# Reshaping a nanobody against a bacterial ABC transporter permease

The surface that the nanobody covered on this bacterial ABC transporter permease centred on an exposed β-strand edge, with hydrophobic side chains along it and loops and helices around it.

Target sequence, possibly a single domain: MYKIDPAKTELAEEFKANPFGPHSAELQKVLNVMRWEPMEGKHVLVNTVPHKEWCLAQLPGKRGVPVTLHEDVKFTDLGEAEWHIFKIRWKKHTGVELEG

Starting nanobody: QLQLQESGPGLVKPSETLSLTCTVSGGFDTSGLYAWGWIRQPPGKGLEWIGHILSSGRAYYNPSLENRVTISVDTSKNQFSLKLSSVTAADTAVYYCARENVITGLPPEDLEDYRGQGTLVTVSS

Co-folded model of the target and the binder:
């Protein structure tokens, strides 16, 4: 399994500059590891208002249980929202917080 | 396959409440991956999002509709509904119900949006 190297912050900088891709091969490996996280407690975005608003949320990992909305964490720019989730996942996998 | 069908009166008097029901056949999924919503298209104009309700029970509405809107779900009947109060001629439109994929960051392969055929509601005395 690919392990995210916390020293390779240039991969995080690449994602921040271009969250939607296309991405370098190594950044794609980072993103694949992050996206294969278990469903229970997984951070996702809920498009609360189409085209205008996204809210940070976490999946419960159980059928019939609704997502947990973090209503104090909302975005009007999807790129900014994707960067926020990337930082959460980077810290989860590496133990190191990204700046910005 | 999933099918959505709008039903309700096609004619509503000014100042009254417009009330529509959407019946969902082929699977009313209460998972957290979808919202159940309403959109409309006034004559000669573009689509306008009215609002939707999430599996959590939290509803979000178009701010331009000033809290005149209530969306609710009756899972025992596989239905969700729209109530739009205090209608005027400006509320004349084709109304569509929809299932919306509102979760980003998951593979969307089986998470397509679906819409009904639409029903014309005319507001007239």
């Amino acid at each position: 399994m690919y392990k995210i190297d916390p020293a390779k912050t240039e991969l995080a900088e690449e994602f921040k500059a271009n969250p939607f891709g296309p991405h370098s091969a190594e950044l794609q490996k980072v993103l694949n590891v992050m996206r294969w996280e278990p469903m229970e407690g997984k951070h996702v975005l809920v498009n609360t208002v189409p085209h205008k608003e996204w809210c940070l949320a976490q999946l419960p990992g159980k059928r019939g249980v609704p997502v947990t909305l973090h209503e104090d964490v909302k975005f009007t720019d999807l790129g900014e929202a994707e960067w926020h989730i990337f930082k959460i996942r980077w810290k989860k996998h590496t133990g190191v917080e990204l700046e910005g | 396959q999933l099918q959505l069908q709008e039903s309700g009166p096609g004619l509503v008097k000014p100042s009254e409440t417009l009330s529509l029901t959407c019946t969902v056949s082929g699977g009313f999924d209460t998972s957290g991956l979808y919202a159940w919503g309403w959109i409309r298209q006034p004559p000669g104009k573009g689509l306008e999002w009215i609002g939707h309700i999430l599996s959590s029970g939290r509803a979000y509405y178009n701010p331009s509709l000033e809290n005149r809107v209530t969306i609710s779900v009756d899972t025992s009947k596989n239905q969700f509904s729209l109530k739009l109060s205090s209608v005027t001629a400006a509320d004349t439109a084709v109304y569509y119900c929809a299932r919306e994929n509102v979760i980003t960051g998951l593979p969307p392969e089986d998470l397509e949006d679906y819409r009904g055929q639409g029903t014309l509601v005319t507001v007239s005395s």

Numbering is sequential along each chain and follows no antibody scheme. At the start, the binder's CDR3 loop paired with the strand backbone to backbone, V102 with target N47 and T104 with target L45. CDR2 covered target V46, T48, P66 and L69, while framework W49 rested against target V49 and P50.

All structures and binding outcomes here were computed by a model, not measured. Each step changed the parent sequence, meaning the best binder found up to then.

## Step 1: P107→G

P107, in CDR3, had no stable contact with the target. The model said that glycine here strengthened the interface, and the change was kept.

G107 only grazed target R35, but neighbouring L106, previously against target M39, now lay on F15 and F86. Removing proline's rigid ring probably let the loop settle differently.

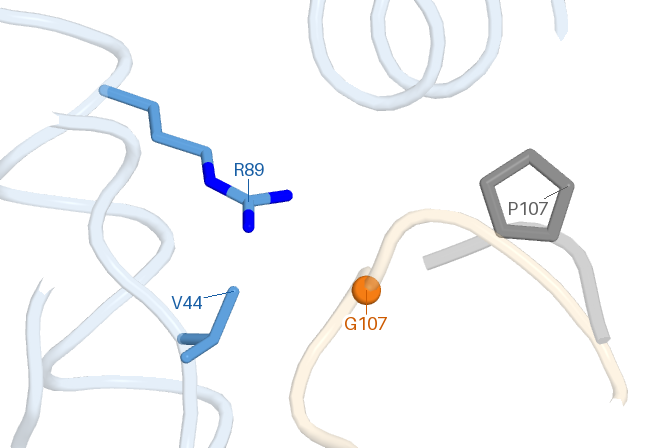
P107→G near target V44 and R89, with the old binder laid onto the new pose (old side chain gray, new orange, target residues blue). Here and below, any dashes link polar atoms that lie close in one sampled model; a bond that most other predictions lack is treated as absent in the text.

## Step 2: Y60→S

Y60, in CDR2, rested against target T48. Putting serine there was expected to make binding much weaker, so tyrosine stayed.

S60 hydrogen-bonded to the T48 backbone and binder R58 gained a salt bridge to target E53, but binder W49 lost target V49. The new contacts apparently could not replace the aromatic ring's packing.

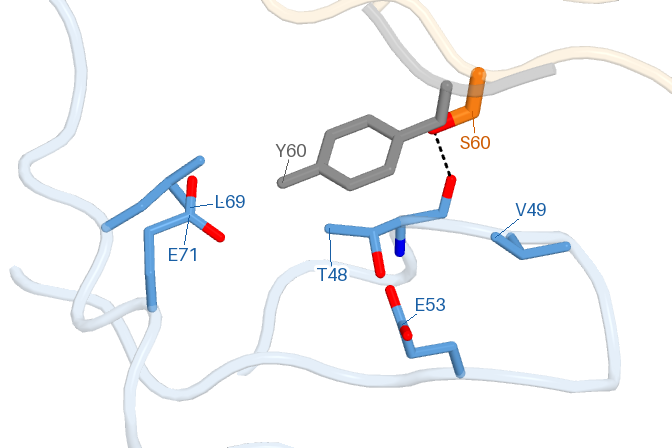
Y60→S with target T48, V49, E53, L69 and E71.

## Step 3: G32→Q + L106→Y

G32, in CDR1, brushed target P66 and V67. L106 lay against target F15 and F86, its backbone hydrogen-bonded to E82. Following these changes, the nanobody was predicted to bind less tightly, and both were dropped.

Q32 reached target P60, while Y106 lay on target M39, K42 and L59. Leaving the phenylalanines may have been costly, though either change could have been responsible.

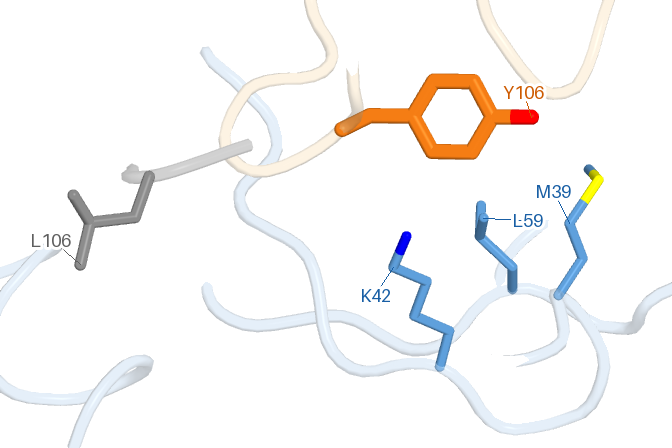
L106→Y near target M39, K42 and L59, with the old binder laid onto the new pose.

## Step 4: D29→K + T104→W

D29, in CDR1, formed a salt bridge with target R63, and T104 met target L45 through both packing and backbone pairing. In the model, these changes weakened the interface, so the parent sequence stood.

W104 kept the backbone bond and reached target W54 and L78, but K29 merely skimmed target G64. Losing the salt bridge may have outweighed any added packing.

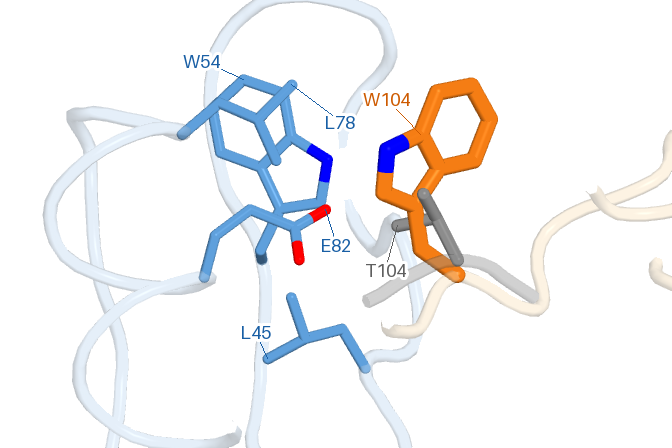
T104→W among target L45, W54, L78 and E82.

## Step 5: G107→W

G107 lay at the fringe of target R35. Adding tryptophan here was expected to loosen binding, and glycine remained.

W107 leaned on target R35, M39 and L59, so lack of contact did not explain the result. Its bulk may have hindered the loop's preferred shape.

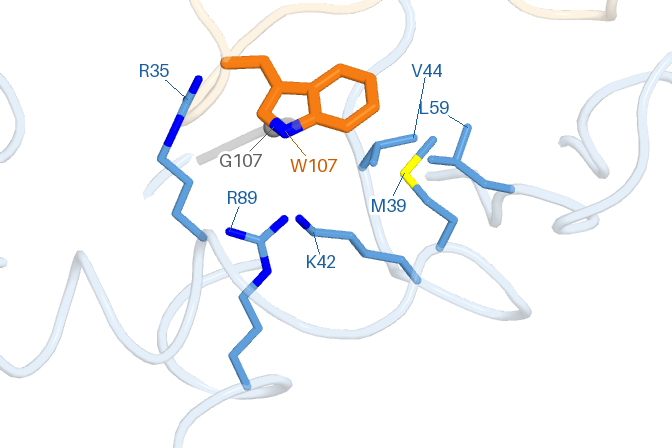
G107→W with target residues including R35, M39 and L59.

## Step 6: T30→Y + R58→N + T104→I + G107→D

T30, in CDR1, grazed target G64 and V65. R58, in CDR2, formed a salt bridge with target E71 near the like-charged K74. T104 paired with target L45, and G107 brushed target R35. With all four changed, predicted binding was about as tight as the parent sequence's, and none was adopted.

N58 and Y60 hydrogen-bonded to target E71, perhaps offsetting the lost salt bridge. I104 kept only the backbone bond, while Y30 and D107 made little or no contact.

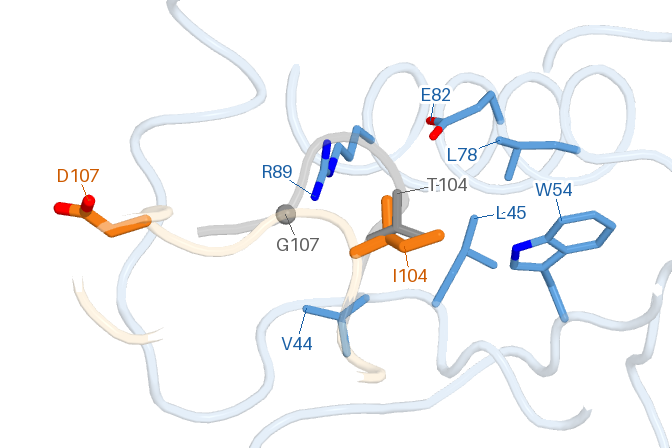
T104→I + G107→D with target residues including L45, W54, E82 and R89.

## Step 7: T104→F + G107→S

T104 sat against target L45, and G107 lightly met target R35. The model indicated that this pair weakened the interface, and it was set aside.

F104 held L45 and added target N47, W54 and L78, while S107 still grazed R35. These contacts did not account for the loss, which may have involved loop geometry.

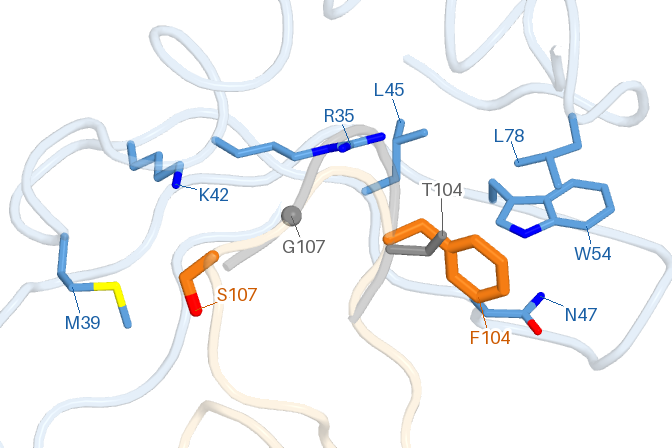
T104→F + G107→S with target residues including R35, L45, W54 and L78.

## Step 8: L106→K

L106 nestled against target F15 and F86. Introducing lysine was expected to make binding weaker, so leucine stayed.

K106 made only glancing contact with target R35 and E82. This isolated change suggested that the hydrophobic patch on the helices suited a nonpolar side chain better than a charged one.

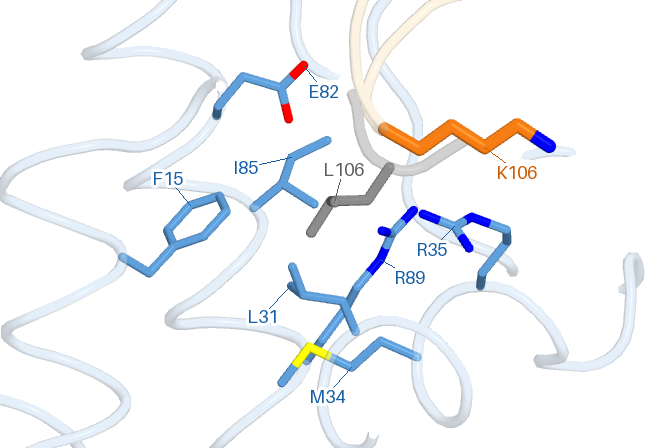
L106→K with target residues including F15, R35, E82 and I85.

## Step 9: T30→N + G32→E + T104→M + G105→D

T30 and G32 skimmed the target loop from G64 to V67. T104 paired with target L45, and G105 brushed target L45, E82 and R89. Following these changes, the binder was predicted to hold the target more tightly, and all four entered the parent sequence.

E32 lay along target R63, G64 and V65, and M104 added target L78. That packing plausibly outweighed placing D105 near the target's negative E82. N30 had no lasting contact, and L106 shifted to target M39 and K42.

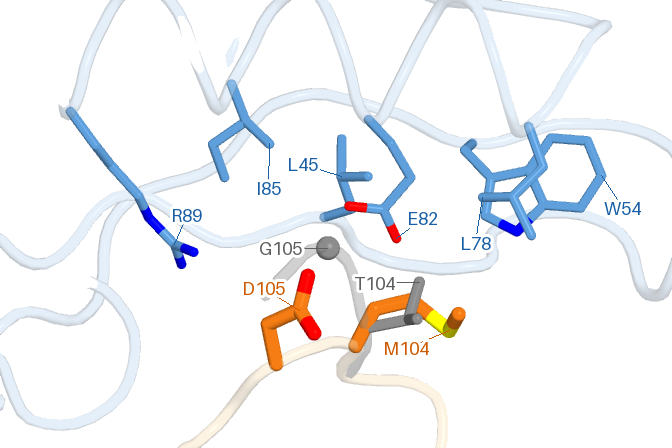
T104→M + G105→D with target residues including L45, L78, E82 and R89.

## Step 10: E32→D + Y60→N + V102→A + D105→G

E32 lay on target R63 to V65, and Y60 on target T48 and L69. V102 touched target V46 and paired with N47, while D105 sat near target E82. The model said that these changes greatly weakened the interface, and they were discarded.

No reliable bound arrangement emerged. Shrinking Y60 and V102 together may have removed central packing, but there were no contacts to check this against.

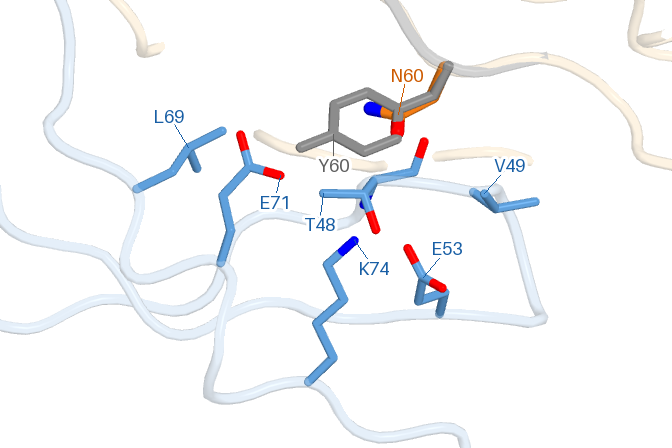
Y60→N near target T48, L69 and E71, with the variant laid onto the earlier design's pose.

## Step 11: L54→T + V102→I

L54, in CDR2, covered target L69, and V102 sat on target V46 and N47. Making both changes was expected to leave binding far weaker, so neither was kept.

The model could not place this binder with confidence. Threonine offers less hydrophobic surface, and isoleucine might have fitted the strand poorly.

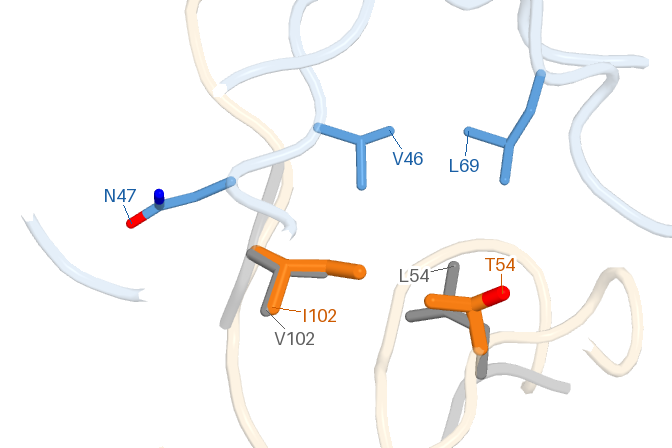
L54→T + V102→I with target V46, N47 and L69.

## Step 12: S56→M + Y60→L + V102→I + L106→H

In CDR2, S56 touched target P66, and Y60 target T48 and L69. In CDR3, V102 met target V46 and N47, and L106 target M39 and K42. After these changes, the nanobody was predicted to bind far less tightly, and the parent sequence stood.

Its position on the target was too uncertain to interpret. Disturbing both contact loops at once was a plausible cause.

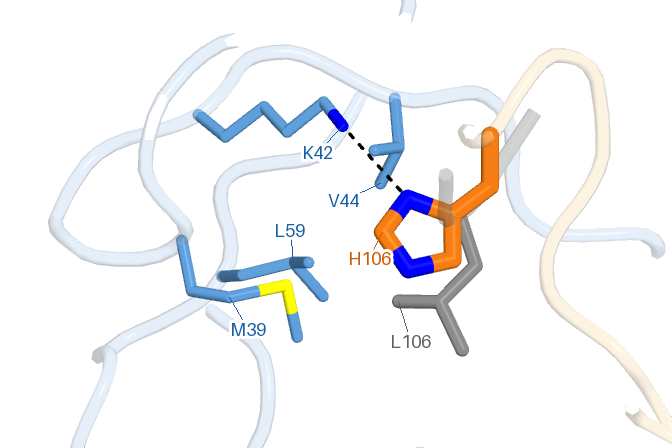
L106→H with target M39, K42, V44 and L59.

## Step 13: S31→W + E109→H

Neither S31 in CDR1 nor E109 in CDR3 touched the target consistently. According to the model, changing them strengthened the interface, and both changes were carried forward.

The new residues also lacked stable contacts, so the effect was probably indirect. Binder D105 now formed salt bridges with target K42 and R89, and L106 left target M39 for F15, M34, I85, F86 and R89. Binder E32 gained a hydrogen bond to the target's G64 backbone.

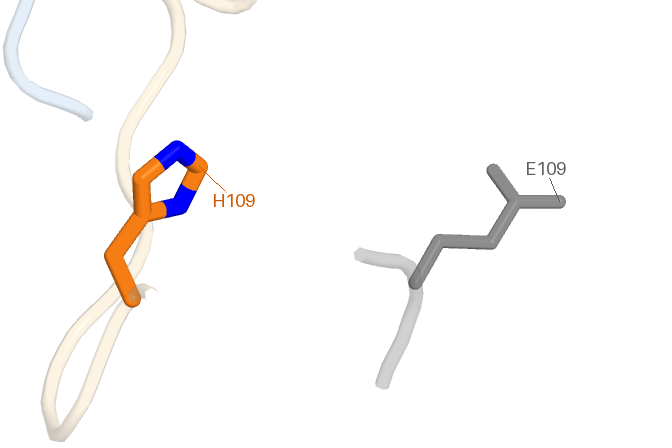
E109→H, with the old binder laid onto the new pose and no target residue close enough to draw.

## Step 14: E32→G + V102→N + M104→I + D105→G

E32 held target R63 to V65, V102 covered target V46 and N47, M104 reached target L78, and D105 bridged target K42 and R89. Adding these changes was expected to make binding much weaker, and all were dropped.

Strand pairing survived, but N102 and I104 lost the side-chain packing, G32 only grazed its loop, and the salt bridges at 105 vanished. Backbone pairing alone seemed insufficient.

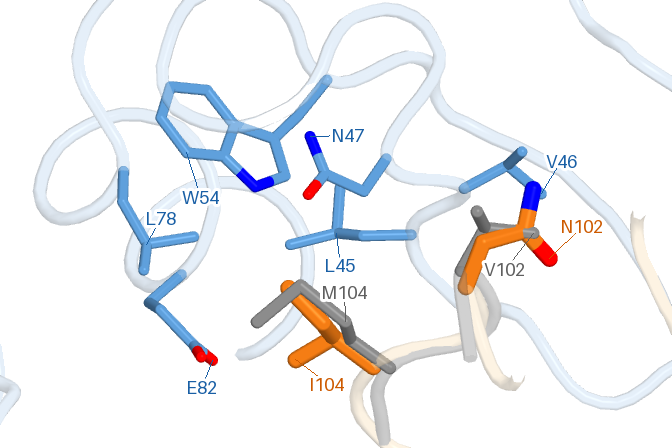
V102→N + M104→I with target residues including L45, V46, N47 and L78.

## Step 15: H52→Y + L106→K

H52, in CDR2, touched target T48 and hydrogen-bonded to its backbone, while L106 occupied the patch around target F15 and F86. Following these changes, predicted binding was far looser, and the parent sequence was retained.

Y52 kept its hold on T48 and added a bond to the target's N47 backbone. K106 moved to target R35 and W36, near the positive K42, and D105 lost target R89. Lysine probably contributed, as in step 8, although tyrosine was never tested alone.

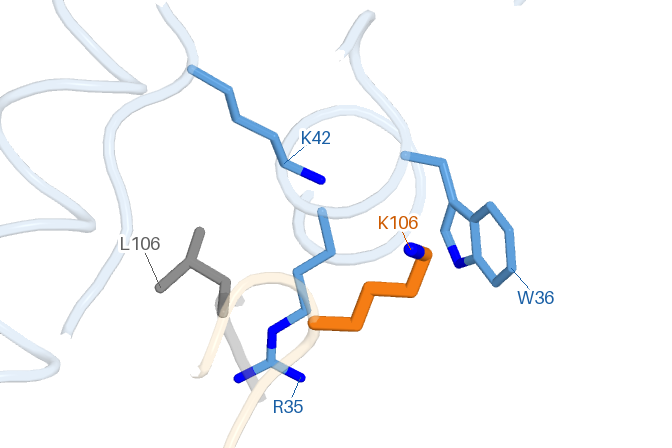
L106→K near target R35, W36 and K42, with the old binder laid onto the new pose.

## Step 16: V102→I + L106→F

V102 rested on target V46 and N47, and L106 on the helical patch. The model said that enlarging both weakened the interface, so neither change was kept.

F106 stayed in the patch and added target L31 and E82. However, I102 lost its packing against target N47, and G107 its backbone bond to target E82. The extra bulk may have nudged CDR3 out of its best fit.

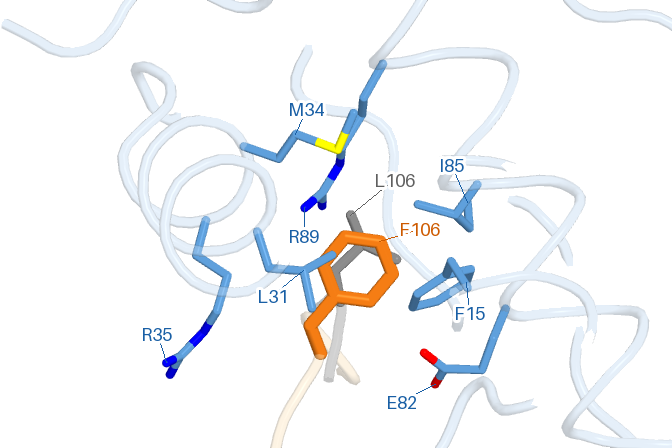
L106→F among target residues including F15, L31, M34 and I85.

## Step 17: I103→T

I103, in CDR3, lay across target V44 and L59. Placing threonine there was expected to weaken binding, and isoleucine remained.

T103 kept V44 but lost L59, and binder H52 stopped packing against target T48. The smaller, more polar side chain probably covered this hydrophobic spot less well.

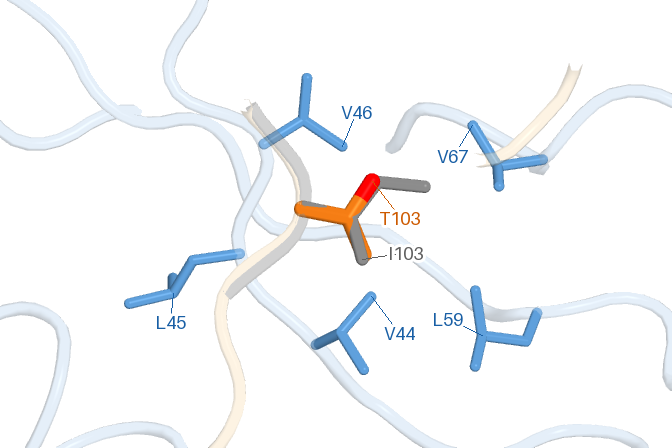
I103→T with target V44, L45, V46, L59 and V67.

## Step 18: S55→L + M104→F

S55, in CDR2, skimmed target P66, while M104 paired with target L45 and touched L78. Following these changes, the nanobody was predicted to bind more tightly, and both were kept.

L55 covered target G64 and P66, binder L54 regained target V46, and F104 packed against target L45, N47, W54 and L78. Broader hydrophobic contact was the likely reason. Since F104 had accompanied a loss in step 7, its value may have depended on the surrounding sequence, or L55 may have supplied the gain.

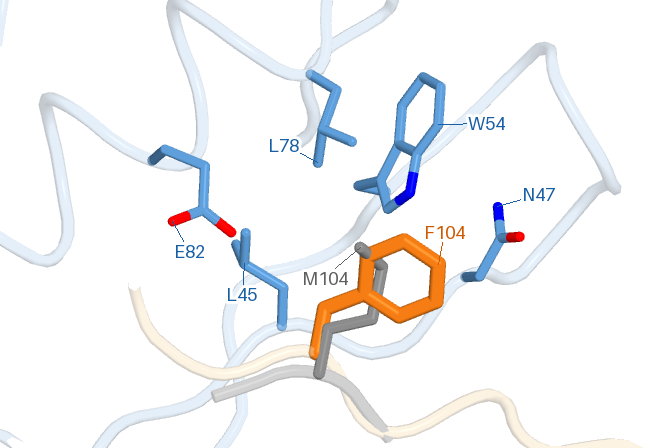
M104→F among target L45, N47, W54, L78 and E82.

## The resulting design

Step 18 gave the best design overall, with far better predicted binding than the start. It carried T30→N + S31→W + G32→E + S55→L + T104→F + G105→D + P107→G + E109→H.

Final nanobody: QLQLQESGPGLVKPSETLSLTCTVSGGFDNWELYAWGWIRQPPGKGLEWIGHILLSGRAYYNPSLENRVTISVDTSKNQFSLKLSSVTAADTAVYYCARENVIFDLGPHDLEDYRGQGTLVTVSS

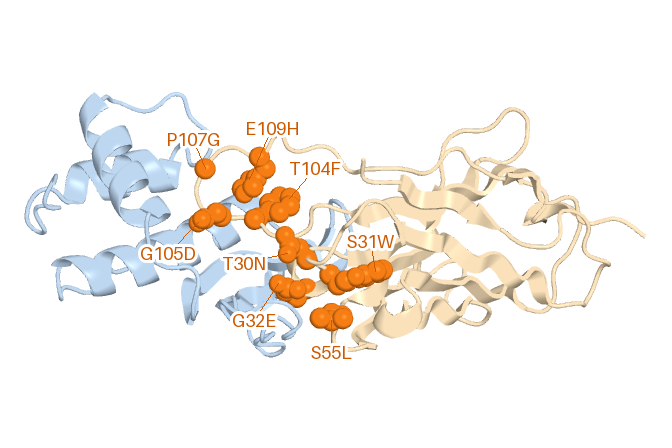
The final complex, with the target pale blue, the binder pale orange and side chains that differ from the start as orange spheres.

## What the predictions favored

The predictions favored a CDR3 paired with target L45 and N47 and supported by well-fitted hydrophobic side chains: valine at 102, isoleucine at 103, methionine or phenylalanine at 104 in a suitable context, and leucine at 106 against the helices. Glycine at 107 did better than proline or tryptophan.

Around that core, the best design placed acidic residues by the target's basic ones, with D29 and E32 at R63, and D105 at K42 and R89. Its CDR2 offered leucines at 54 and 55, with H52 and the aromatic Y60 against target T48.

The predictions argued against serine at 60, threonine at 103 and lysine at 106. Every variant that replaced V102 or L106 also fell behind, although most carried other changes. Extra contact alone was a poor guide, and the favored designs combined strand pairing with close side-chain fit.